# Tuning an antibody against a Roseibium DUF4087 protein

An arginine on a short helix stands out on the DUF4087 domain-containing protein from Roseibium. Its long, positively charged side chain shares a patch of surface with cysteines, an isoleucine, serines and aspartates. Here an antibody Fv directed at that patch is mutated step by step. The structures and the effects on binding all come from computer modelling, not from measurement.

Target: MDGNWKIFRAAGLSVFLTGALGSGWAAAAETRCGWIQNPTPGNWWFTDADETWTIRTQGTPWEPLGMDRIGDISAGDYRKSNGNYGYGCACAEADTSIYEGEPYITAIHSFTQIPLSRCDSDPALAQ

Starting Fv: VH: EVQLVESGGGLVQPGGSLRLSCAASGFTITDYWMDWVRQAPGKGLEWVADVYAGTGNPIYNQRFKGRFTLSVDRSKNTLYLQMNSLRAEDTAVYYCARASLASGSLAYWGQGTLVTVSS VL: DIQMTQSPSSLSASVGDRVTITCKASQDIIYYLAWYQQKPGKAPKLLIYSASSLETGVPSRFSGSGSGTDFTLTISSLQPEDFATYYCQQYDDYPFTFGQGTKVEIK

Predicted starting complex, target first:
Amino acid sequence: MDGNWKIFRAAGLSVFLTGALGSGWAAAAETRCGWIQNPTPGNWWFTDADETWTIRTQGTPWEPLGMDRIGDISAGDYRKSNGNYGYGCACAEADTSIYEGEPYITAIHSFTQIPLSRCDSDPALAQ
Amino acid sequence: EVQLVESGGGLVQPGGSLRLSCAASGFTITDYWMDWVRQAPGKGLEWVADVYAGTGNPIYNQRFKGRFTLSVDRSKNTLYLQMNSLRAEDTAVYYCARASLASGSLAYWGQGTLVTVSS
Amino acid sequence: DIQMTQSPSSLSASVGDRVTITCKASQDIIYYLAWYQQKPGKAPKLLIYSASSLETGVPSRFSGSGSGTDFTLTISSLQPEDFATYYCQQYDDYPFTFGQGTKVEIK
């Protein structure tokens, strides 16, 4: 069980999750824009034009570095889908990995919640 | 260094057409919202259109009612504004701008290109 | 369309003065409000985004406040380079709209 604030390593495959601090982290952090989703407590996804990325799920002991940069999405422009839980639109500079065939966000370097109209107007982000 | 260089402005008669170009350098245009904003001489700023240049459809200020078409050429890293059926009130400096992903607002601007619609 | 109304349309001030410009939205825009500075013959320059966040490289004498419909730009101690026209802009919903501008002139 790796602590919630550290970069983690996918078994056998994650360049970015390597414990070394060298430049071998391969992919530079990418800027991604799309839906930031928190539909239920402890469950977070980010859906851009490419993938639905897992940020964190309930019952796991880990989360990406920089998870706290997301903040309270209900304070911005957001849409309720379950009580006070729901989703917003955001851009993030993030590191990603594929672990056992599943896409994850492993670090968040910056996060900006933007108006829902930005995501609503992008057909690649149609829900 | 981020640069935006507009071109294609000039003098045109009413009813004419122009295509404005915004050549971007120092960044990949398809990663950003790109905007056109205009300013008539001595007047305020008016938003014209934008697009998330990678995957989005353009969104237009409806006051231009289909006379303007925004497009992206990824291979040239360039944003275009095709302006048709031009009118005297379209006389303005046209700015290209890039939204900041950190702010969501227009952080980078070109120096503009002047369009004059006059008979 | 969301109308943005700035006050005043113009003002005269001296170096060192505290200057306050207001911007009112015709509907709730949460905090999706930006402030721009424009000098004659130049492109606008972003000062404030998200109502109160200072853009990188902008002097700390600039500050923004407000949420919902009522917003304020403050210059705490006006400098010679601050004589310009200032615009607010909402980017909450399309079409994005600017205020009419506030010209700050030397007294």

Residues are numbered sequentially along each chain, not by an antibody scheme. In the starting model, target Arg118 forms a salt bridge with heavy-chain Asp50 and lies against heavy-chain Trp33 and light-chain Phe96. The backbone of CDR-H3 hydrogen-bonds to target Thr112, CDR-H2 covers target Ser121 through Ala124, and CDR-L1 meets the loop carrying target Asp77. Each variant is built on, and compared with, the best design so far, called the reference.

1. Heavy-chain Ala102Tyr + light-chain Phe96Leu ranks worse than the starting design, which remains the reference. Ala102, in CDR-H3, makes a backbone hydrogen bond to target Thr112, while Phe96, in CDR-L3, rests against target Arg118. The variant cannot be placed reliably on the target, so its contacts are unknown. A bulky tyrosine may crowd the target strand, or leucine may be a poor substitute for an aromatic ring beside the arginine.

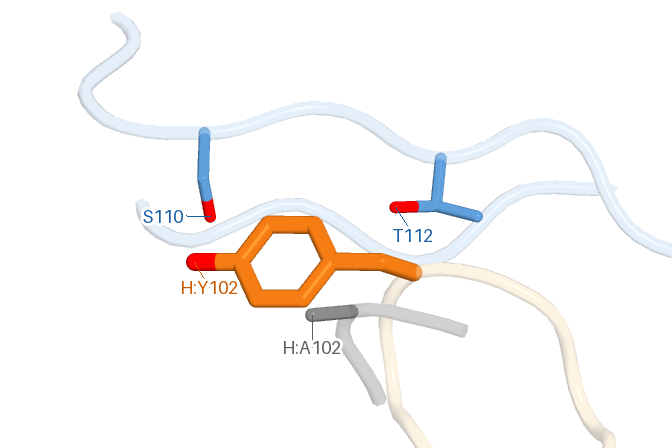
Heavy-chain Ala102Tyr near target Ser110 and Thr112, with the old side chain in gray, the new one in orange and target residues in blue. Only one of the repeated predictions is pictured each time, with dashes for its possible hydrogen bonds; some don't hold up in repeat predictions, and the text doesn't count them.

2. Heavy-chain Ala102Ser is predicted to impair binding and is dropped. Again no dependable pose emerges, leaving the fate of the backbone bond to target Thr112 unclear. Since serine adds only a hydroxyl, the position may have little tolerance for anything larger or more polar than alanine, which would also fit the tyrosine variant.

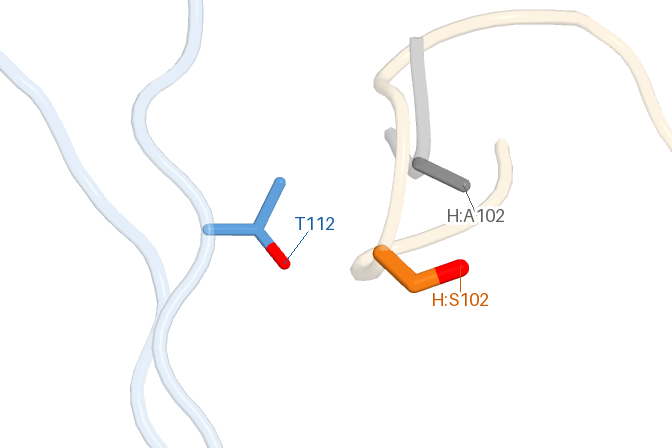
Heavy-chain Ala102Ser beside target Thr112.

3. Heavy-chain Gly104Met is a predicted gain and becomes the reference. The CDR-H3 glycine offers target Arg118 only a backbone hydrogen bond, whereas methionine lays a flexible, nonpolar side chain against both Arg118 and Ile114. Elsewhere in the heavy chain, Trp33 loses contact with target Ile114, Leu101 leaves target Cys91, and Thr55 gives up its hydrogen bond to target Asp122. The new packing apparently outweighs those losses.

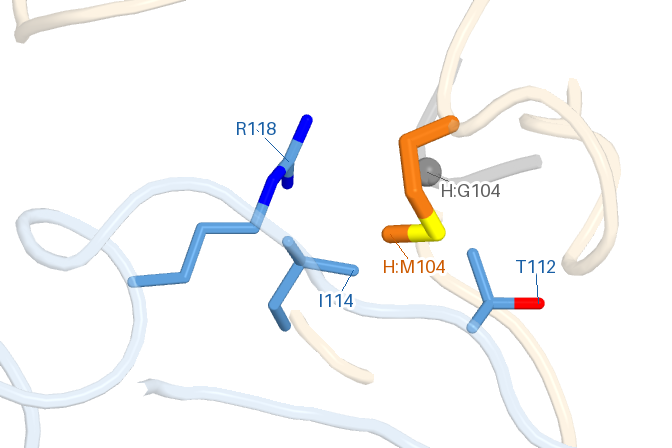
Heavy-chain Gly104Met with target Thr112, Ile114 and Arg118.

4. Heavy-chain Trp33Tyr ranks better and is carried forward. Either ring at this CDR-H1 position sits against target Arg118, and the differences appear around it. Heavy-chain Asp31 now touches target Thr31, heavy-chain Asn57 hydrogen-bonds to target Asp122, and light-chain Tyr94 reaches target Ser121. The smaller ring may let the surrounding loops settle closer.

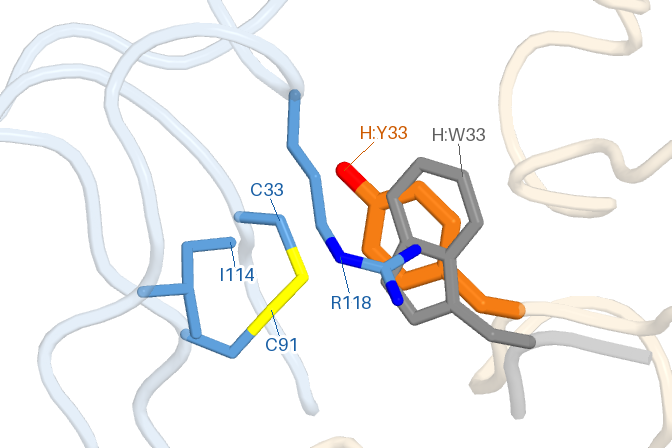
Heavy-chain Trp33Tyr among target Cys33, Cys91, Ile114 and Arg118.

5. With heavy-chain Asp50Ser + light-chain Tyr32Glu, the Fv is expected to be a much weaker binder, so the reference stands. Asp50, in CDR-H2, supplies the salt bridge to target Arg118. Tyr32, in CDR-L1, lies across target Asp77, Ile114 and Pro115 and hydrogen-bonds to the Asp77 backbone. The variant's pose is uncertain, but serine cannot form a salt bridge, and glutamate would replace a broad ring with a negative charge near another acid. Either mutation could account for the drop.

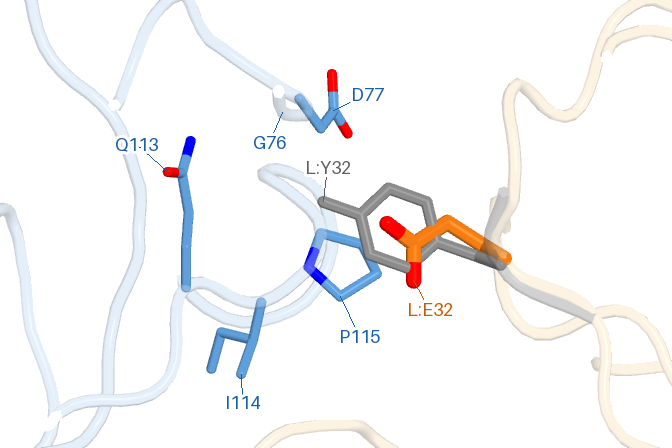
Light-chain Tyr32Glu, overlaid on the earlier design's pose, with target Gly76, Asp77, Gln113, Ile114 and Pro115.

6. Heavy-chain Asp31Gln is predicted to stabilize the complex and joins the reference. This CDR-H1 residue touches target Thr31 before and after, so the contacts do not explain the gain. One possibility is that a neutral amide is more comfortable than an acid near target Glu30.

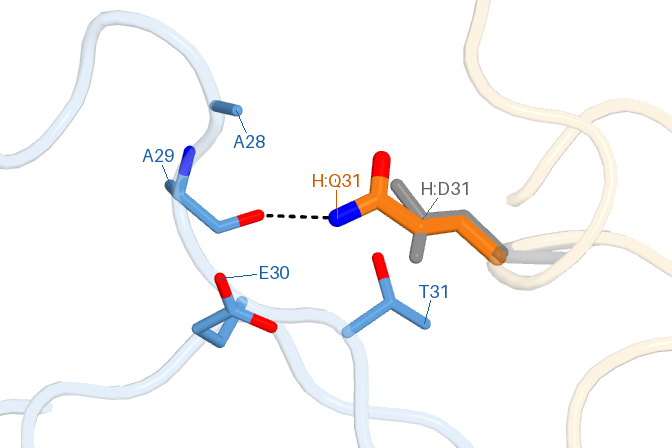
Heavy-chain Asp31Gln alongside target Ala28, Ala29, Glu30 and Thr31.

7. Light-chain Ile30Phe comes out as a predicted loss, and isoleucine stays. In CDR-L1, Ile30 sits against target Asp77, which phenylalanine only grazes. The flat, rigid ring probably fits this spot less well than a compact, branched side chain.

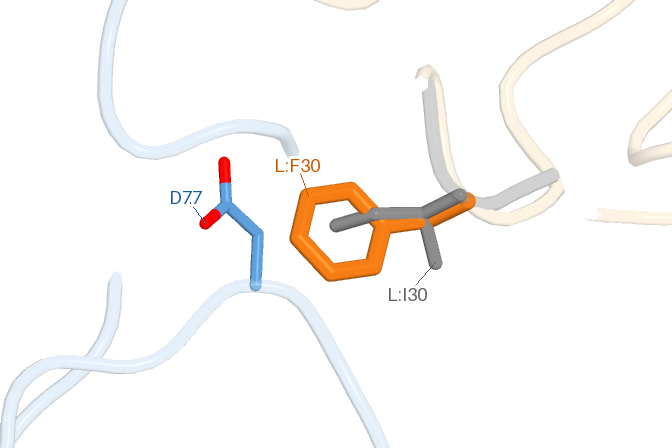
Light-chain Ile30Phe next to target Asp77.

8. Light-chain Tyr94Asn ranks far worse and is discarded. The CDR-L3 tyrosine lies along target Ser117 and Ser121, on either side of the arginine in sequence. No trustworthy pose is available for the variant, but asparagine is probably too small to cover the same helical surface. As the only mutation here, it shows how sensitive the prediction is to this position.

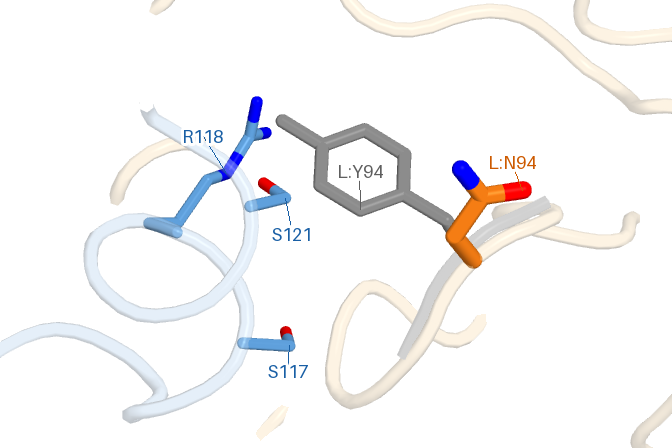
Light-chain Tyr94Asn with target Ser117, Arg118 and Ser121.

9. Heavy-chain Ile59Leu + light-chain Tyr94Glu is predicted to destabilize the complex severely, and neither mutation is kept. Leucine preserves the CDR-H2 contact with target Ser121, but glutamate loses that serine and only brushes target Ser117. Heavy-chain Gln31 also parts from target Thr31, and heavy-chain Thr55 loses the packing and hydrogen bond it has with target Asp122 in the current reference. Given the asparagine result, the missing tyrosine ring is the likelier cause, though leucine may contribute.

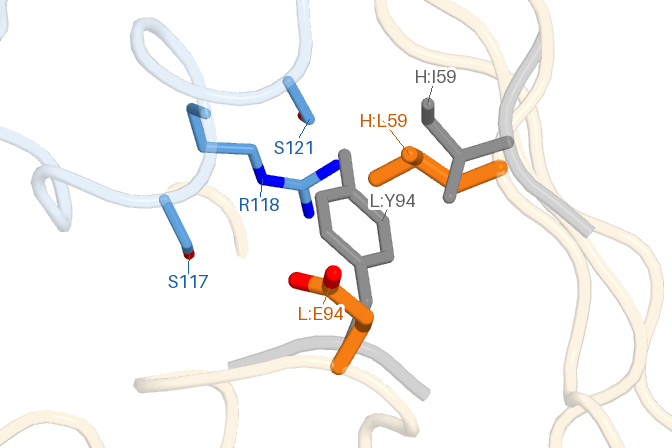
Light-chain Tyr94Glu + heavy-chain Ile59Leu around target Ser117, Arg118 and Ser121.

10. Heavy-chain Ile59Ser + light-chain Tyr91His ranks about level with the reference, which is retained. At position 59, a hydrogen bond to target Ser121 replaces nonpolar contact, and nearby heavy-chain Asn57 adds packing against target Asp122. In CDR-L3, Tyr91 only skims target Pro115, and histidine makes similarly faint contact with Pro115 and Arg118. Both mutations may be neutral, or their effects may cancel.

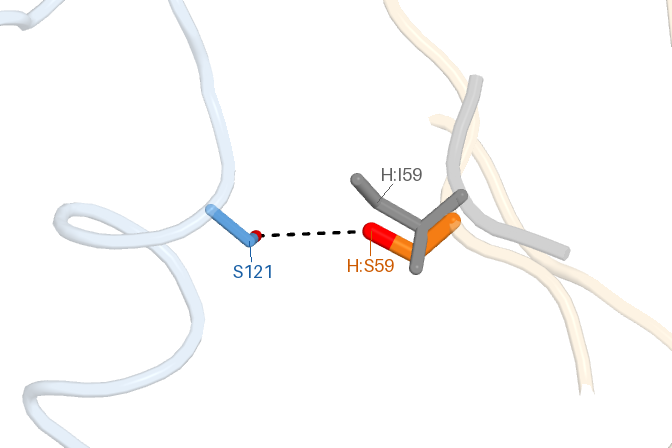
Heavy-chain Ile59Ser beside target Ser121.

11. Heavy-chain Ile59His + light-chain Tyr32Val brings a large predicted loss and is set aside. In the reference, Ile59 meets target Ser121 and Tyr32 covers target Asp77, Ile114 and Pro115. The variant's placement is too uncertain to read, but valine seems unlikely to span what the tyrosine does. Both this variant and the one with Tyr32Glu fare badly, which points toward that ring, although each carries another mutation.

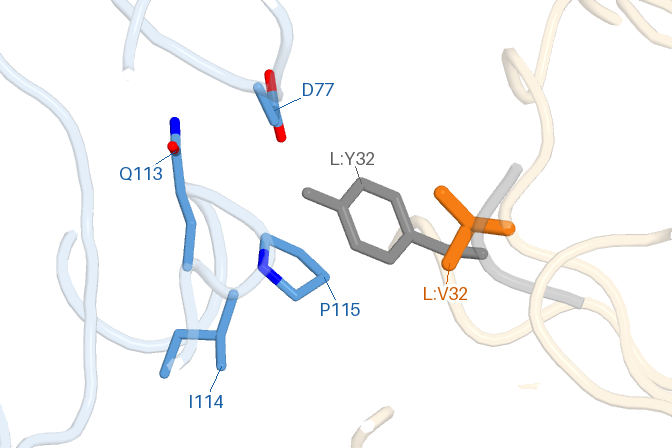
Light-chain Tyr32Val with target Asp77, Gln113, Ile114 and Pro115.

12. Heavy-chain Asn57Leu + Met104Gln is expected to give a weaker binder, leaving the reference unchanged. Like asparagine, Leu57 touches target Pro123 and hydrogen-bonds to Asp122, now through backbone, and it also reaches target Ala124. Gln104 stays against target Ile114 and hydrogen-bonds to Arg118, where the reference methionine makes a backbone bond. Heavy-chain Ile59 gains contact with target Asp122, and light-chain Tyr94 gains packing and a hydrogen bond with target Arg118, but heavy-chain Thr55 lets go of target Asp122 and Ala124. The cost may lie in displacing Thr55 or in setting a polar amide against the target's isoleucine.

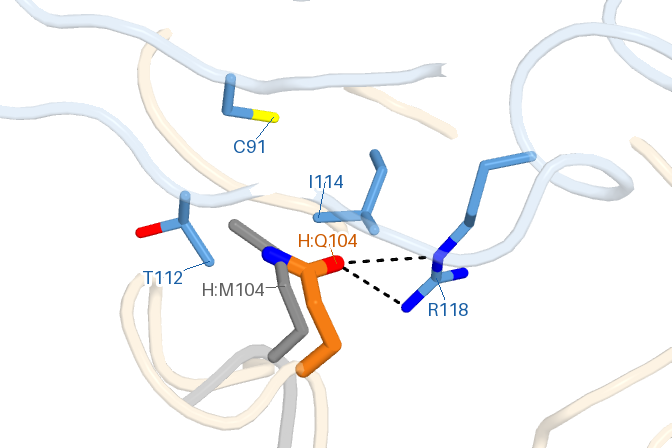
Heavy-chain Met104Gln among target Cys91, Thr112, Ile114 and Arg118.

13. Heavy-chain Asp50Glu + Ile59Thr is predicted to improve binding, and both mutations enter the reference. Glutamate keeps the salt bridge to target Arg118 with a longer reach, while threonine turns the contact with target Ser121 into a hydrogen bond. Packing also grows nearby: heavy-chain Tyr33 meets target Cys91, heavy-chain Met104 meets target Thr112, and light-chain Tyr94 meets target Arg118. The pair may seat the Fv more snugly around the arginine, but their contributions cannot be separated.

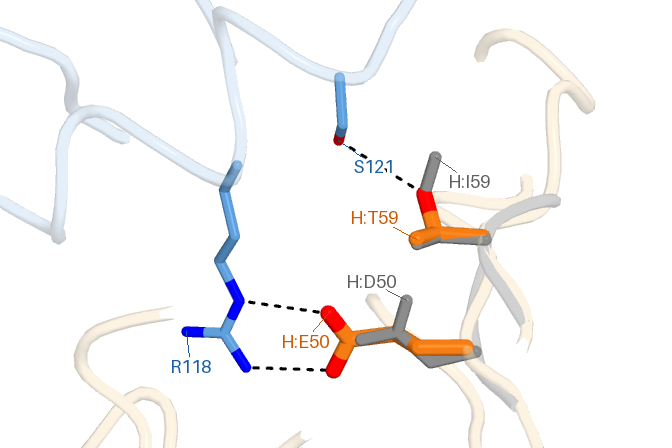
Heavy-chain Asp50Glu + Ile59Thr with target Arg118 and Ser121, the old binder overlaid on the new pose.

14. Heavy-chain Leu106Ala + light-chain Asp92Ser ranks better and takes over as the reference. Position 106, in CDR-H3, has no consistent contact with the target as either residue. In CDR-L3, Asp92 sits close to the like-charged target Asp77, and serine removes that charge while keeping the backbone hydrogen bond to target Ser117. Relief of repulsion is a plausible explanation, though the alanine could also help indirectly by reshaping its loop.

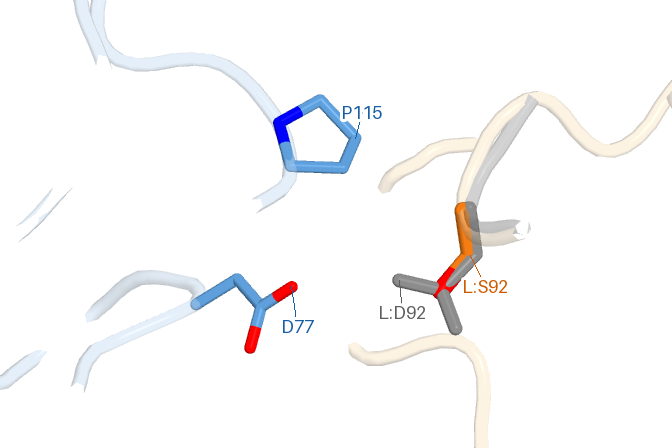
Light-chain Asp92Ser near target Asp77 and Pro115.

15. Heavy-chain Tyr52Ile is predicted to destabilize the complex and is not adopted. The CDR-H2 tyrosine rests on target Cys33, whereas isoleucine contacts target Asp122 instead. Other heavy-chain packing disappears too: Gln31 with target Thr31, Tyr33 with target Cys91, and Thr55 with target Asp122. The ring may help hold CDR-H1 and CDR-H2 in place against the target.

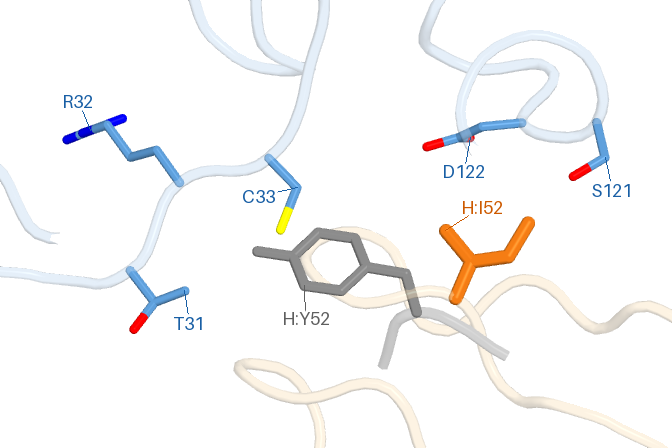
Heavy-chain Tyr52Ile with target Thr31, Arg32, Cys33, Ser121 and Asp122.

The best design overall is variant 14, which ranks far better than the start and has a confidently predicted interface. It carries heavy-chain Asp31Gln + Trp33Tyr + Asp50Glu + Ile59Thr + Gly104Met + Leu106Ala and light-chain Asp92Ser.

Final Fv: VH: EVQLVESGGGLVQPGGSLRLSCAASGFTITQYYMDWVRQAPGKGLEWVAEVYAGTGNPTYNQRFKGRFTLSVDRSKNTLYLQMNSLRAEDTAVYYCARASLASMSAAYWGQGTLVTVSS VL: DIQMTQSPSSLSASVGDRVTITCKASQDIIYYLAWYQQKPGKAPKLLIYSASSLETGVPSRFSGSGSGTDFTLTISSLQPEDFATYYCQQYSDYPFTFGQGTKVEIK

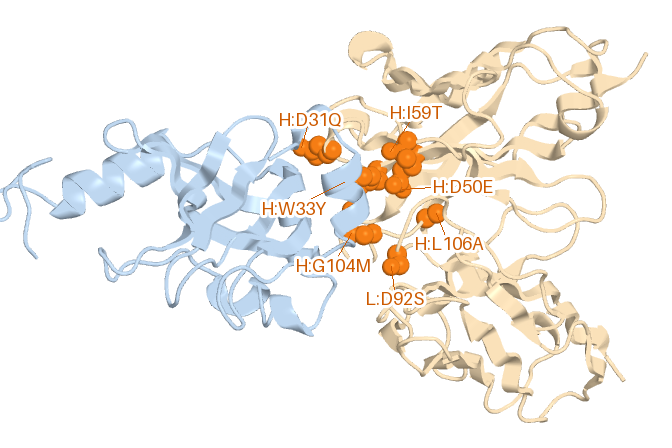
The whole final complex, with the target in pale blue, the binder in pale orange and the side chains that differ from the start as orange spheres.

So what does this target want from a binder? The predictions favor surrounding its Arg118 with an acid and aromatic rings: glutamate at heavy-chain 50, tyrosines at heavy-chain 33 and light-chain 94, and phenylalanine at light-chain 96. Next door, they favor methionine at heavy-chain 104 over target Cys91 and Ile114, tyrosine at heavy-chain 52 on target Cys33, and tyrosine at light-chain 32 across target Asp77, Ile114 and Pro115. Single mutations support the choices at heavy-chain 33, 52 and 104 and light-chain 94, while the others rest on paired mutations and modelled contacts.

Around that core, the predictions prefer a small alanine at heavy-chain 102 by target Thr112, a neutral glutamine at heavy-chain 31 and a branched isoleucine at light-chain 30. Less certainly, they favor small hydroxyl side chains at heavy-chain 59, facing target Ser121, and at light-chain 92. They argue against trading the central aromatic rings for non-aromatic side chains or enlarging heavy-chain 102 and, more tentatively, against removing the arginine's acidic partner or placing negative charge near target Asp77.